# Fitting a three-helix minibinder to a HEPN domain

How does a small protein cover a greasy surface without stranding the polar groups around it? On this HEPN domain-containing protein from Pseudomonadota, the binding site spreads over several helices, where leucines, isoleucines and phenylalanines sit beside glutamines, acids and arginines. Burying the nonpolar side chains pays, but a polar group stripped of water needs a new partner.

Target sequence: MADDLLAEKAVVIQRCLERIREKYDNDPAAFLVDQDRQDIAVLNILRACQACIDMGQILIRRRHLGLPKSSRDVFRLLQQAGIIEPDLGANL

Starting binder, 65 residues: MESEEEKLERFRERVRERLRESGISPDQAEEFLSNYSALAKLVEEQGIFSDSVEKALEVAFEIIR

Predicted complex (target, then binder):
Amino acid sequence: MADDLLAEKAVVIQRCLERIREKYDNDPAAFLVDQDRQDIAVLNILRACQACIDMGQILIRRRHLGLPKSSRDVFRLLQQAGIIEPDLGANL
Amino acid sequence: MESEEEKLERFRERVRERLRESGISPDQAEEFLSNYSALAKLVEEQGIFSDSVEKALEVAFEIIR
Repeated sequence: MADDLLAEKAVVIQRCLERIREKYDNDPAAFLVDQDRQDIAVLNILRACQACIDMGQILIRRRHLGLPKSSRDVFRLLQQAGIIEPDLGANL
Repeated sequence: MESEEEKLERFRERVRERLRESGISPDQAEEFLSNYSALAKLVEEQGIFSDSVEKALEVAFEIIR
């Protein structure tokens, strides 16, 4: 079982999230007026989202869970298959 | 003079615009990031994921909202 690609995506996401935290969390007021910090945060948010989509697509193919019709279907297929736990982000 | 809440909302609008340009809606972004820890757990078998990532997720959700 080749989990190297999935682990690579997980590392990317972790690093992106940590960079967002570094630019925002230590001085939120400075973040709000610092264009350079904001640009870095925007870039890393985009990268993290794309890596999550990529990881989900890899899992769907390897576990033969169907053919997602869009990026939105990715996590729905994973949840329906019981691969990920019920979503705690139901505050959407 | 703009309040901190107004500055943050302006930043959020920038993020939403950049996500849309990349084909990702704000709702999708939040959905993907909220499910990241479950996906990482399945893949990593507990080697990479850490408590600091959970804190970073909270910050990312605050920024995206």

All structures here are computed, and the outcomes rest on predictions about the interface rather than on measured affinities.

At the start, binder helix 1 runs along the target's Leu32, Gln38, Val42 and Leu46. Helix 2 covers a nonpolar stretch that includes target Cys49, Cys52 and Phe75, while helix 3 lies against target Leu17, Arg21 and Tyr24. Every mutation is in the binder, and each mutant is compared with the parent, meaning the best design so far.

## Helices 1 and 2 and the target's nonpolar face

Relative to the parent, changing serine 22 to aspartate, glutamate 30 to lysine and leucine 42 to tyrosine seems to leave predicted complex formation unaffected. Tyr42 trades Leu42's packing on target Ile83 for packing on Leu59 and Ile83, plus a hydrogen bond to Arg63. Asp22 settles against target Leu46, and position 30 stays clear of the target. Contacts lost by binder Phe32 and Val43 may offset these gains, and the parent stays.

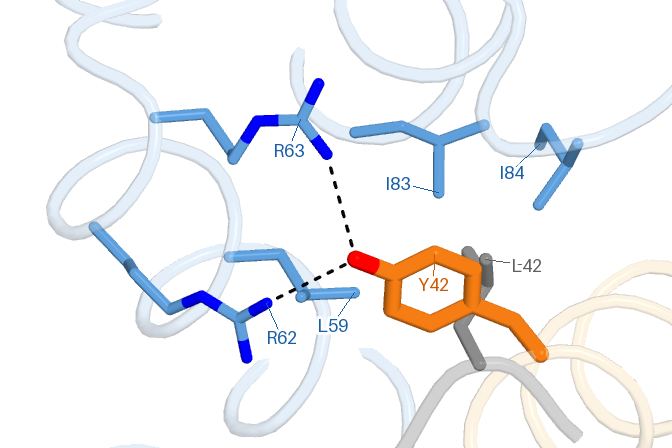
Leucine 42 to tyrosine near target Leu59, Arg63 and Ile83, with the old side chain gray, the new one orange and target residues blue. Here and below, any dashes link polar atoms that lie close in one sampled model; only those that persist from model to model count as bonds in the text.

Once arginine 18 to methionine, leucine 33 to arginine and serine 52 to glutamate are in the sequence, expected affinity is lower. The mutant has no reliable modelled position on the target and is dropped. In the parent, Arg18 lies on target Val42 and Leu46, Leu33 covers Ala48 and Cys49, and Ser52 hydrogen-bonds to Glu18. A charge on that nonpolar patch, or one acid facing another, could each be costly.

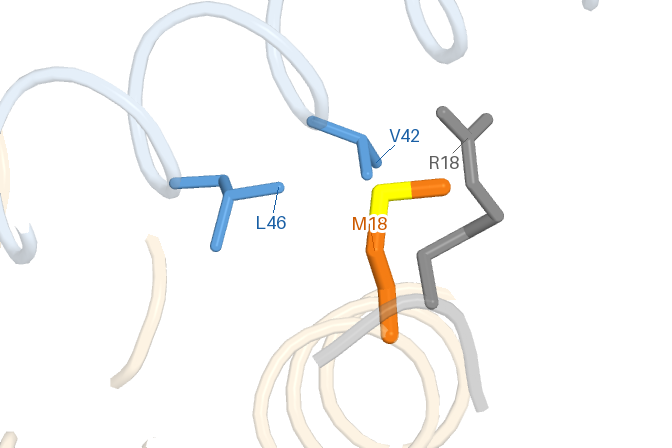
Arginine 18 to methionine beside target Val42 and Leu46.

My guess from the predictions is that leucine 19 to asparagine with glutamate 31 to aspartate weakens binding. No dependable complex emerges, so neither is kept. Leu19 packs against target Leu46, whereas Glu31 only grazes Arg72 and Phe75. Replacing a nonpolar contact with a water-loving amide is the likelier problem, though the pair is not separated.

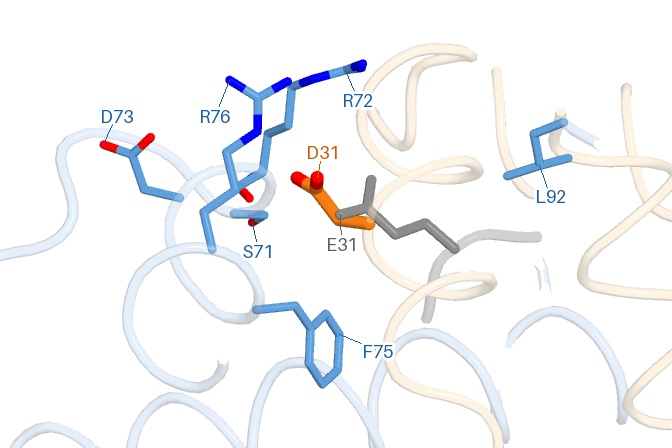
Glutamate 31 to aspartate, overlaid on the parent's pose near target Arg72 and Phe75.

## Helix 1 and the polar patch

For phenylalanine 11 to serine, the predicted effect on binding is favorable. The ring had packed on target Phe31, Gln38 and Val42, while the serine rests on Leu32. Binder Val15 moves from target Ile45 to Val42, and binder Arg18 gains a salt bridge to target Asp39. Removing bulk may let the helix seat better, even at the price of nonpolar contact. This mutant becomes the parent.

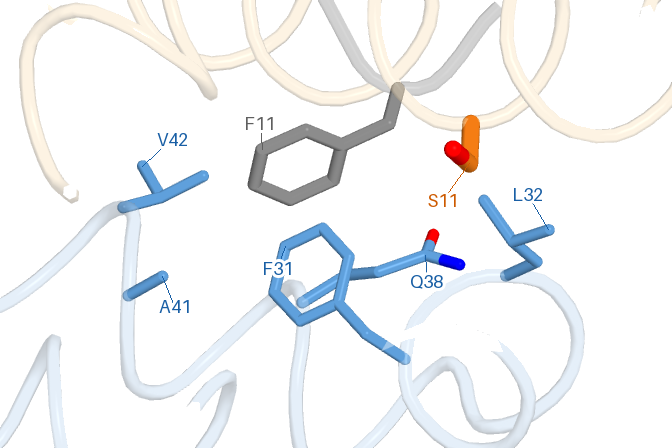
Phenylalanine 11 to serine among target Phe31, Leu32, Gln38 and Val42.

Compared with that parent, arginine 14 to glutamate appears to make little difference to the modelled association. This is surprising, since Arg14 hydrogen-bonds to target Gln38 and forms a salt bridge with Asp39, while the glutamate merely brushes Gln38. Binder Arg18, which now also packs on Asp39, may compensate. Arg14 is retained.

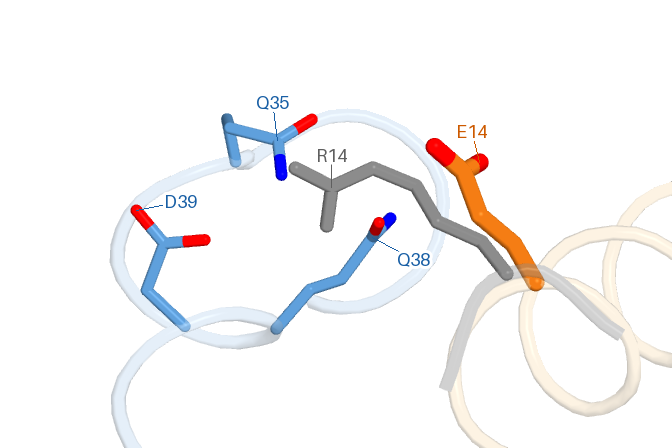
Arginine 14 to glutamate near target Gln35, Gln38 and Asp39.

## The aromatic center and its borders

With tyrosine 36 to phenylalanine, alanine 56 to aspartate and alanine 60 to leucine in place, predicted affinity is higher. Phe36 gives up the tyrosine's hydrogen bond to the backbone of target Ala10, but still packs on Ala10 and Ile13 and now meets Gln14 and Met55. Asp56 forms a salt bridge with target Arg21. Leu60 keeps the alanine's contact with target Ile20 and extends to Ile45. Each change plausibly suits its surroundings, and all three are carried forward with the credit shared.

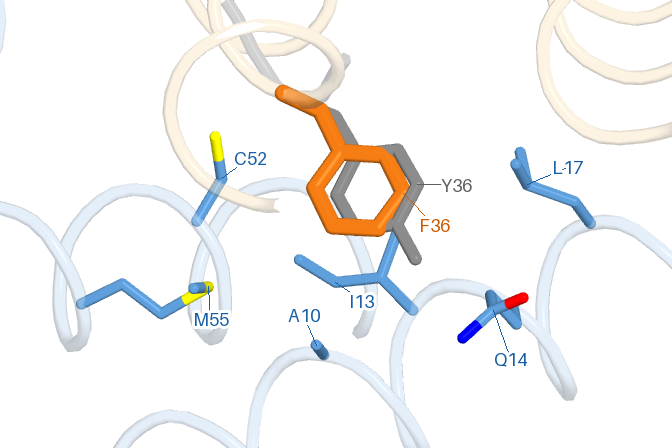
Tyrosine 36 to phenylalanine among target Ala10, Ile13, Leu17 and Met55.

Going by the models, I would guess that leucine 8 to arginine with glutamine 28 to glutamate strengthens binding. Arg8 keeps the leucine's contact with target Leu32 but loses Tyr24. Glu28 packs against target Arg72, which the glutamine hardly reached, and binder Ser11 gains a hydrogen bond to target Gln38. An acid beside an arginine may help, although no salt bridge appears between them. Both mutations join the parent.

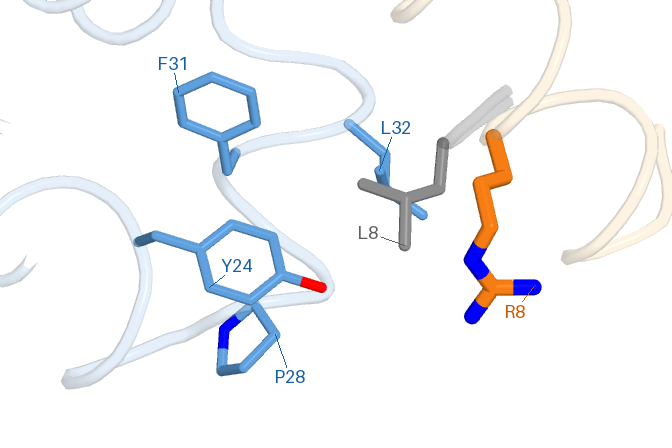
Leucine 8 to arginine near target Tyr24, Phe31 and Leu32.

For glutamate 45 to serine, the computed effect on binding is neutral. This loop glutamate only skims target Met1, and the serine makes no lasting contact, so little is at stake. The parent is unchanged.

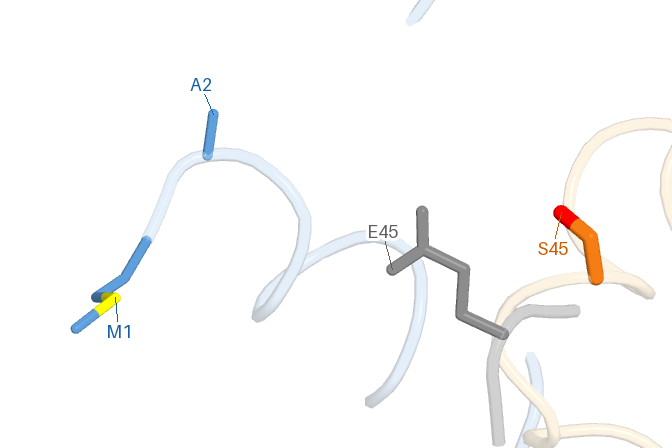
Glutamate 45 to serine near target Met1 and Ala2.

Against the parent, phenylalanine 32 to tyrosine, leucine 33 to isoleucine and phenylalanine 61 to tyrosine seem to leave predicted complex formation as it was. Tyr32 preserves the ring's packing on target Cys49, Ile53, Ser71, Arg72 and Phe75, adding a hydrogen bond to the Arg72 backbone. Ile33 covers target Ala48 and Cys49 as leucine did, and position 61 remains out of contact. These conservative swaps look tolerated, but none is adopted.

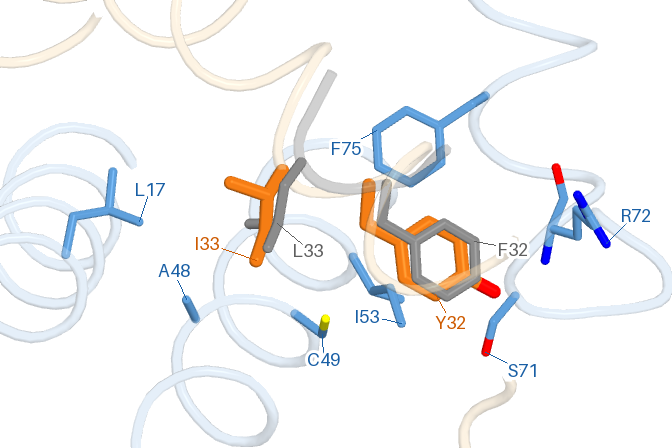
Phenylalanine 32 to tyrosine and leucine 33 to isoleucine near target Ala48, Cys49, Arg72 and Phe75.

After arginine 14 to alanine, phenylalanine 36 to leucine and valine 59 to alanine are introduced, expected affinity is much lower. Ala14 loses the polar bonds to target Gln35, Gln38 and Asp39. Leu36 keeps target Ile13 and picks up Cys52, but lets go of Ala10, Leu17 and Met55. Ala59 scarcely reaches target Arg21 and Tyr24, where valine packed. Since glutamate was tolerated at 14, the reduced packing at 36 and 59 is the stronger suspect. The mutant is discarded.

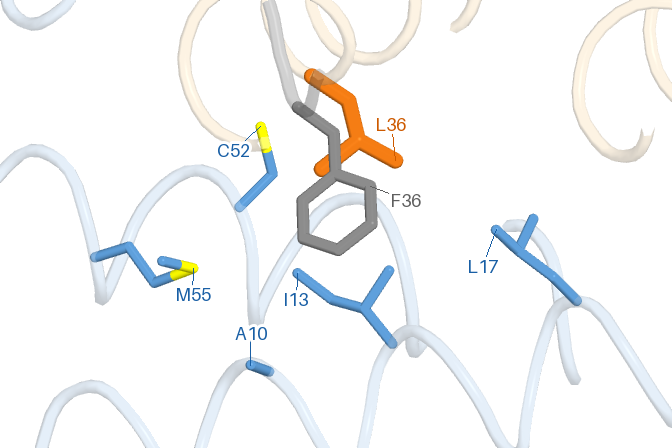
Phenylalanine 36 to leucine among target Ala10, Ile13, Leu17, Cys52 and Met55.

## Around target Val42 and Ile45

My reading of the predictions is that valine 15 to proline, glutamine 46 to leucine and arginine 65 to glutamate together greatly weaken binding. The mutant cannot be placed with confidence and is set aside. Val15 packs on target Gln38 and Val42, while Gln46 and Arg65 make only glancing contact. Proline lacks the backbone hydrogen that a helix needs, so a distorted helix 1 is a plausible cause.

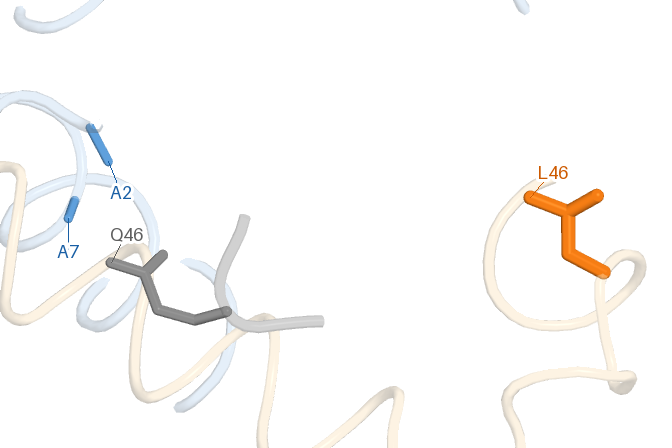
Glutamine 46 to leucine, overlaid on the parent's pose near target Ala2 and Ala7.

For isoleucine 64 to arginine, the predicted effect on binding is strongly unfavorable. No convincing complex is modelled, and Ile64 stays. Its faint contact with target Ile45 does not explain so large a loss. Perhaps a long, charged side chain cannot fit here, or the isoleucine supports the binder's own fold.

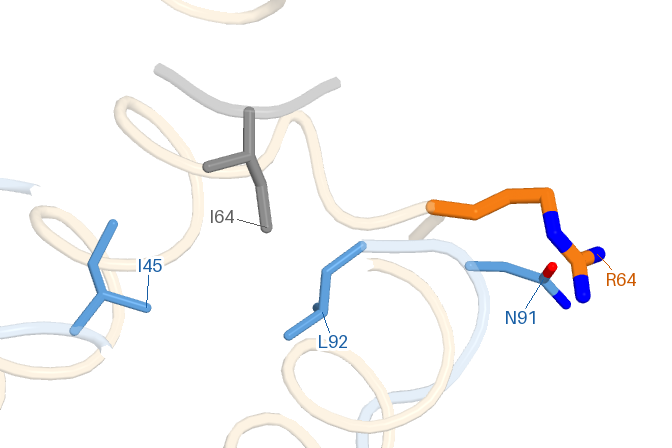
Isoleucine 64 to arginine, overlaid on the parent's pose near target Ile45, Asn91 and Leu92.

Relative to the parent, leucine 19 to glutamate with phenylalanine 61 to tryptophan is predicted to disfavor complex formation strongly. The binder's placement becomes uncertain, and the pair is rejected. Leu19 nestles among target Val42, Ile45 and Leu46, while Phe61 has no stable target contact. Burying an acid there would be expensive, which fits the earlier asparagine result, although the tryptophan could also contribute.

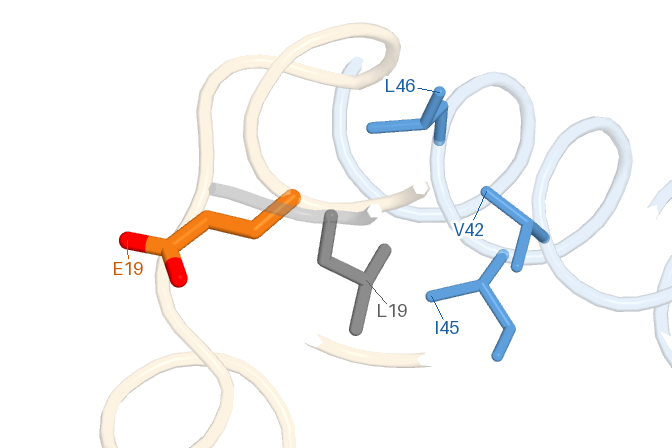
Leucine 19 to glutamate, overlaid on the parent's pose beside target Val42, Ile45 and Leu46.

## The connecting loops and helix 3

Once arginine 14 to lysine and phenylalanine 49 to proline are present, computed affinity is lower. Lysine keeps the charge but not the bonds to target Gln35, Gln38 and Asp39. Phe49 had packed on target Ala10 and Gln14, whereas proline only brushes Gln14. Given the tolerance for glutamate at 14, lost packing or a constrained loop at 49 may matter more. The parent stands.

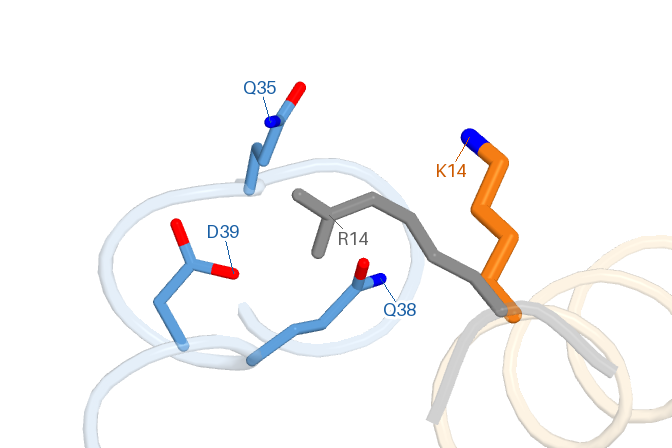
Arginine 14 to lysine near target Gln35, Gln38 and Asp39.

I would guess from the modelling that isoleucine 24 to leucine, leucine 42 to alanine and phenylalanine 49 to leucine strengthen binding. Leu24 keeps the contacts with target Leu46 and Cys49. Ala42 packs on target Ile83, which the leucine now hardly touched, and Leu49 holds target Gln14 while releasing Ala10. Binder Phe36 and Leu39 both gain target Cys52, suggesting that trimming the edges lets helix 2 settle closer. The three pass into the parent together.

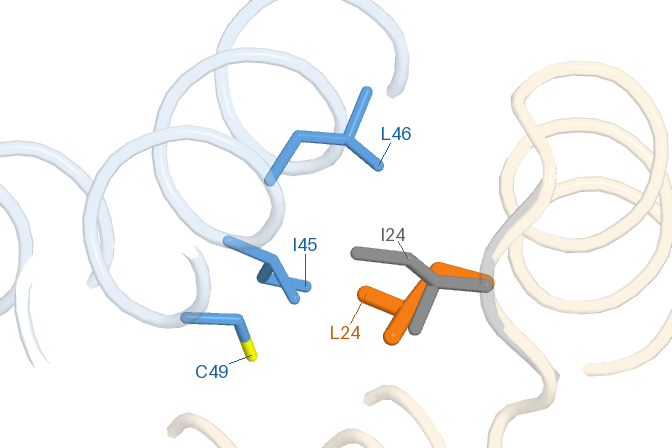
Isoleucine 24 to leucine beside target Ile45, Leu46 and Cys49.

For isoleucine 63 to leucine, the expected effect on binding is neutral. Both isomers pack on target Tyr24 and Phe31, so nonpolar bulk seems to matter more than branching. Ile63 remains.

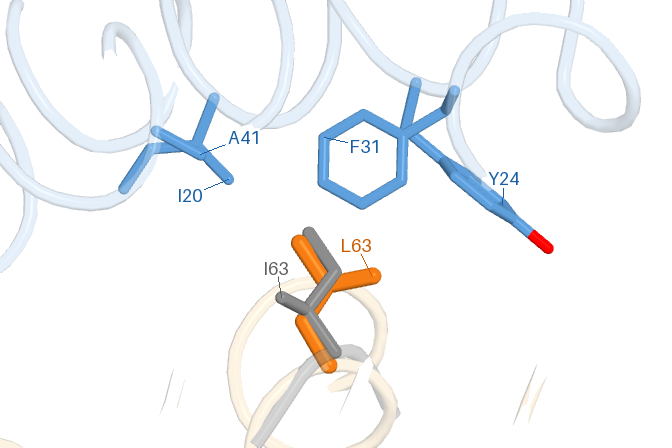
Isoleucine 63 to leucine near target Ile20, Tyr24 and Phe31.

Next to the parent, glutamate 44 to arginine seems not to alter predicted complex formation. Neither side chain engages the target steadily, which probably explains why reversing the charge does so little. Glu44 is kept.

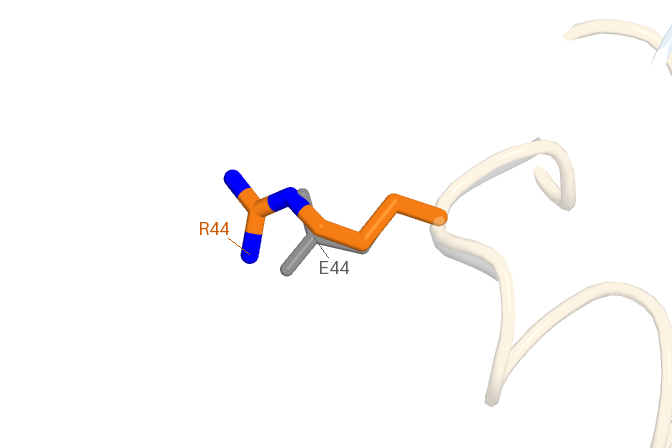
Glutamate 44 to arginine, with no target residue close enough to draw.

With leucine 24 to alanine, leucine 57 to alanine and isoleucine 63 to glutamate in the sequence, predicted affinity is much lower. The models give no trustworthy arrangement, and the mutant is dropped. In the parent, Leu24 covers target Leu46 and Cys49, Leu57 meets Leu17, and Ile63 lies on Tyr24 and Phe31. Shrinking two of these and charging the third probably removes too much nonpolar packing, though their shares are unknown.

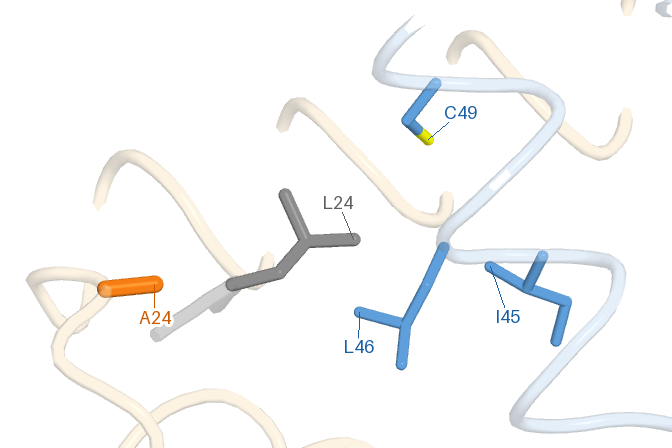
Leucine 24 to alanine, overlaid on the parent's pose beside target Ile45, Leu46 and Cys49.

## What the target's surface asks of a binder

The best design overall carries Arg8, Ser11, Leu24, Glu28, Phe36, Ala42, Leu49, Asp56 and Leu60. Its interface is modelled with confidence, and it is predicted to bind far better than the start.

Final binder: MESEEEKRERSRERVRERLRESGLSPDEAEEFLSNFSALAKAVEEQGILSDSVEKDLEVLFEIIR

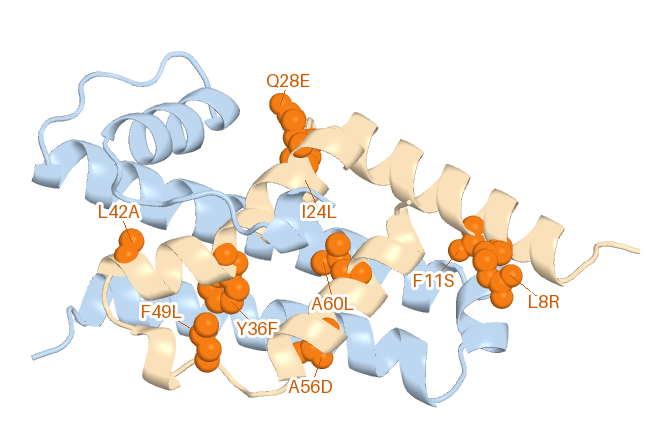
The final complex, with the target pale blue, the binder pale orange and side chains that differ from the start as orange spheres.

The predictions favor a broad nonpolar core. Aromatic rings suit binder position 32, against target Ile53 and Phe75, and position 36, against Ala10, Ile13 and Leu17. Aliphatic side chains suit binder 19, 24 and 33, over target Val42, Leu46 and Cys49, and binder 57, 59, 60 and 63, along target Leu17, Ile20 and Tyr24. Much of this evidence comes from combined mutations, so it speaks more firmly for regions than for single residues.

At the borders, the favored designs place acids at binder 56 and 28, beside target Arg21 and Arg72, and small residues at 11 and 42. Only the gain from serine at 11 is shown in isolation. Extra hydrogen bonds from tyrosines at 32 or 42 come with no net benefit, and loop positions 44 and 45 tolerate the changes tried.

The predictions argue against polar or charged residues on the nonpolar patches, shrinking several core side chains at once, and proline at 15 or 49. They also disfavor arginine at 64, even though the isoleucine there hardly touches the target.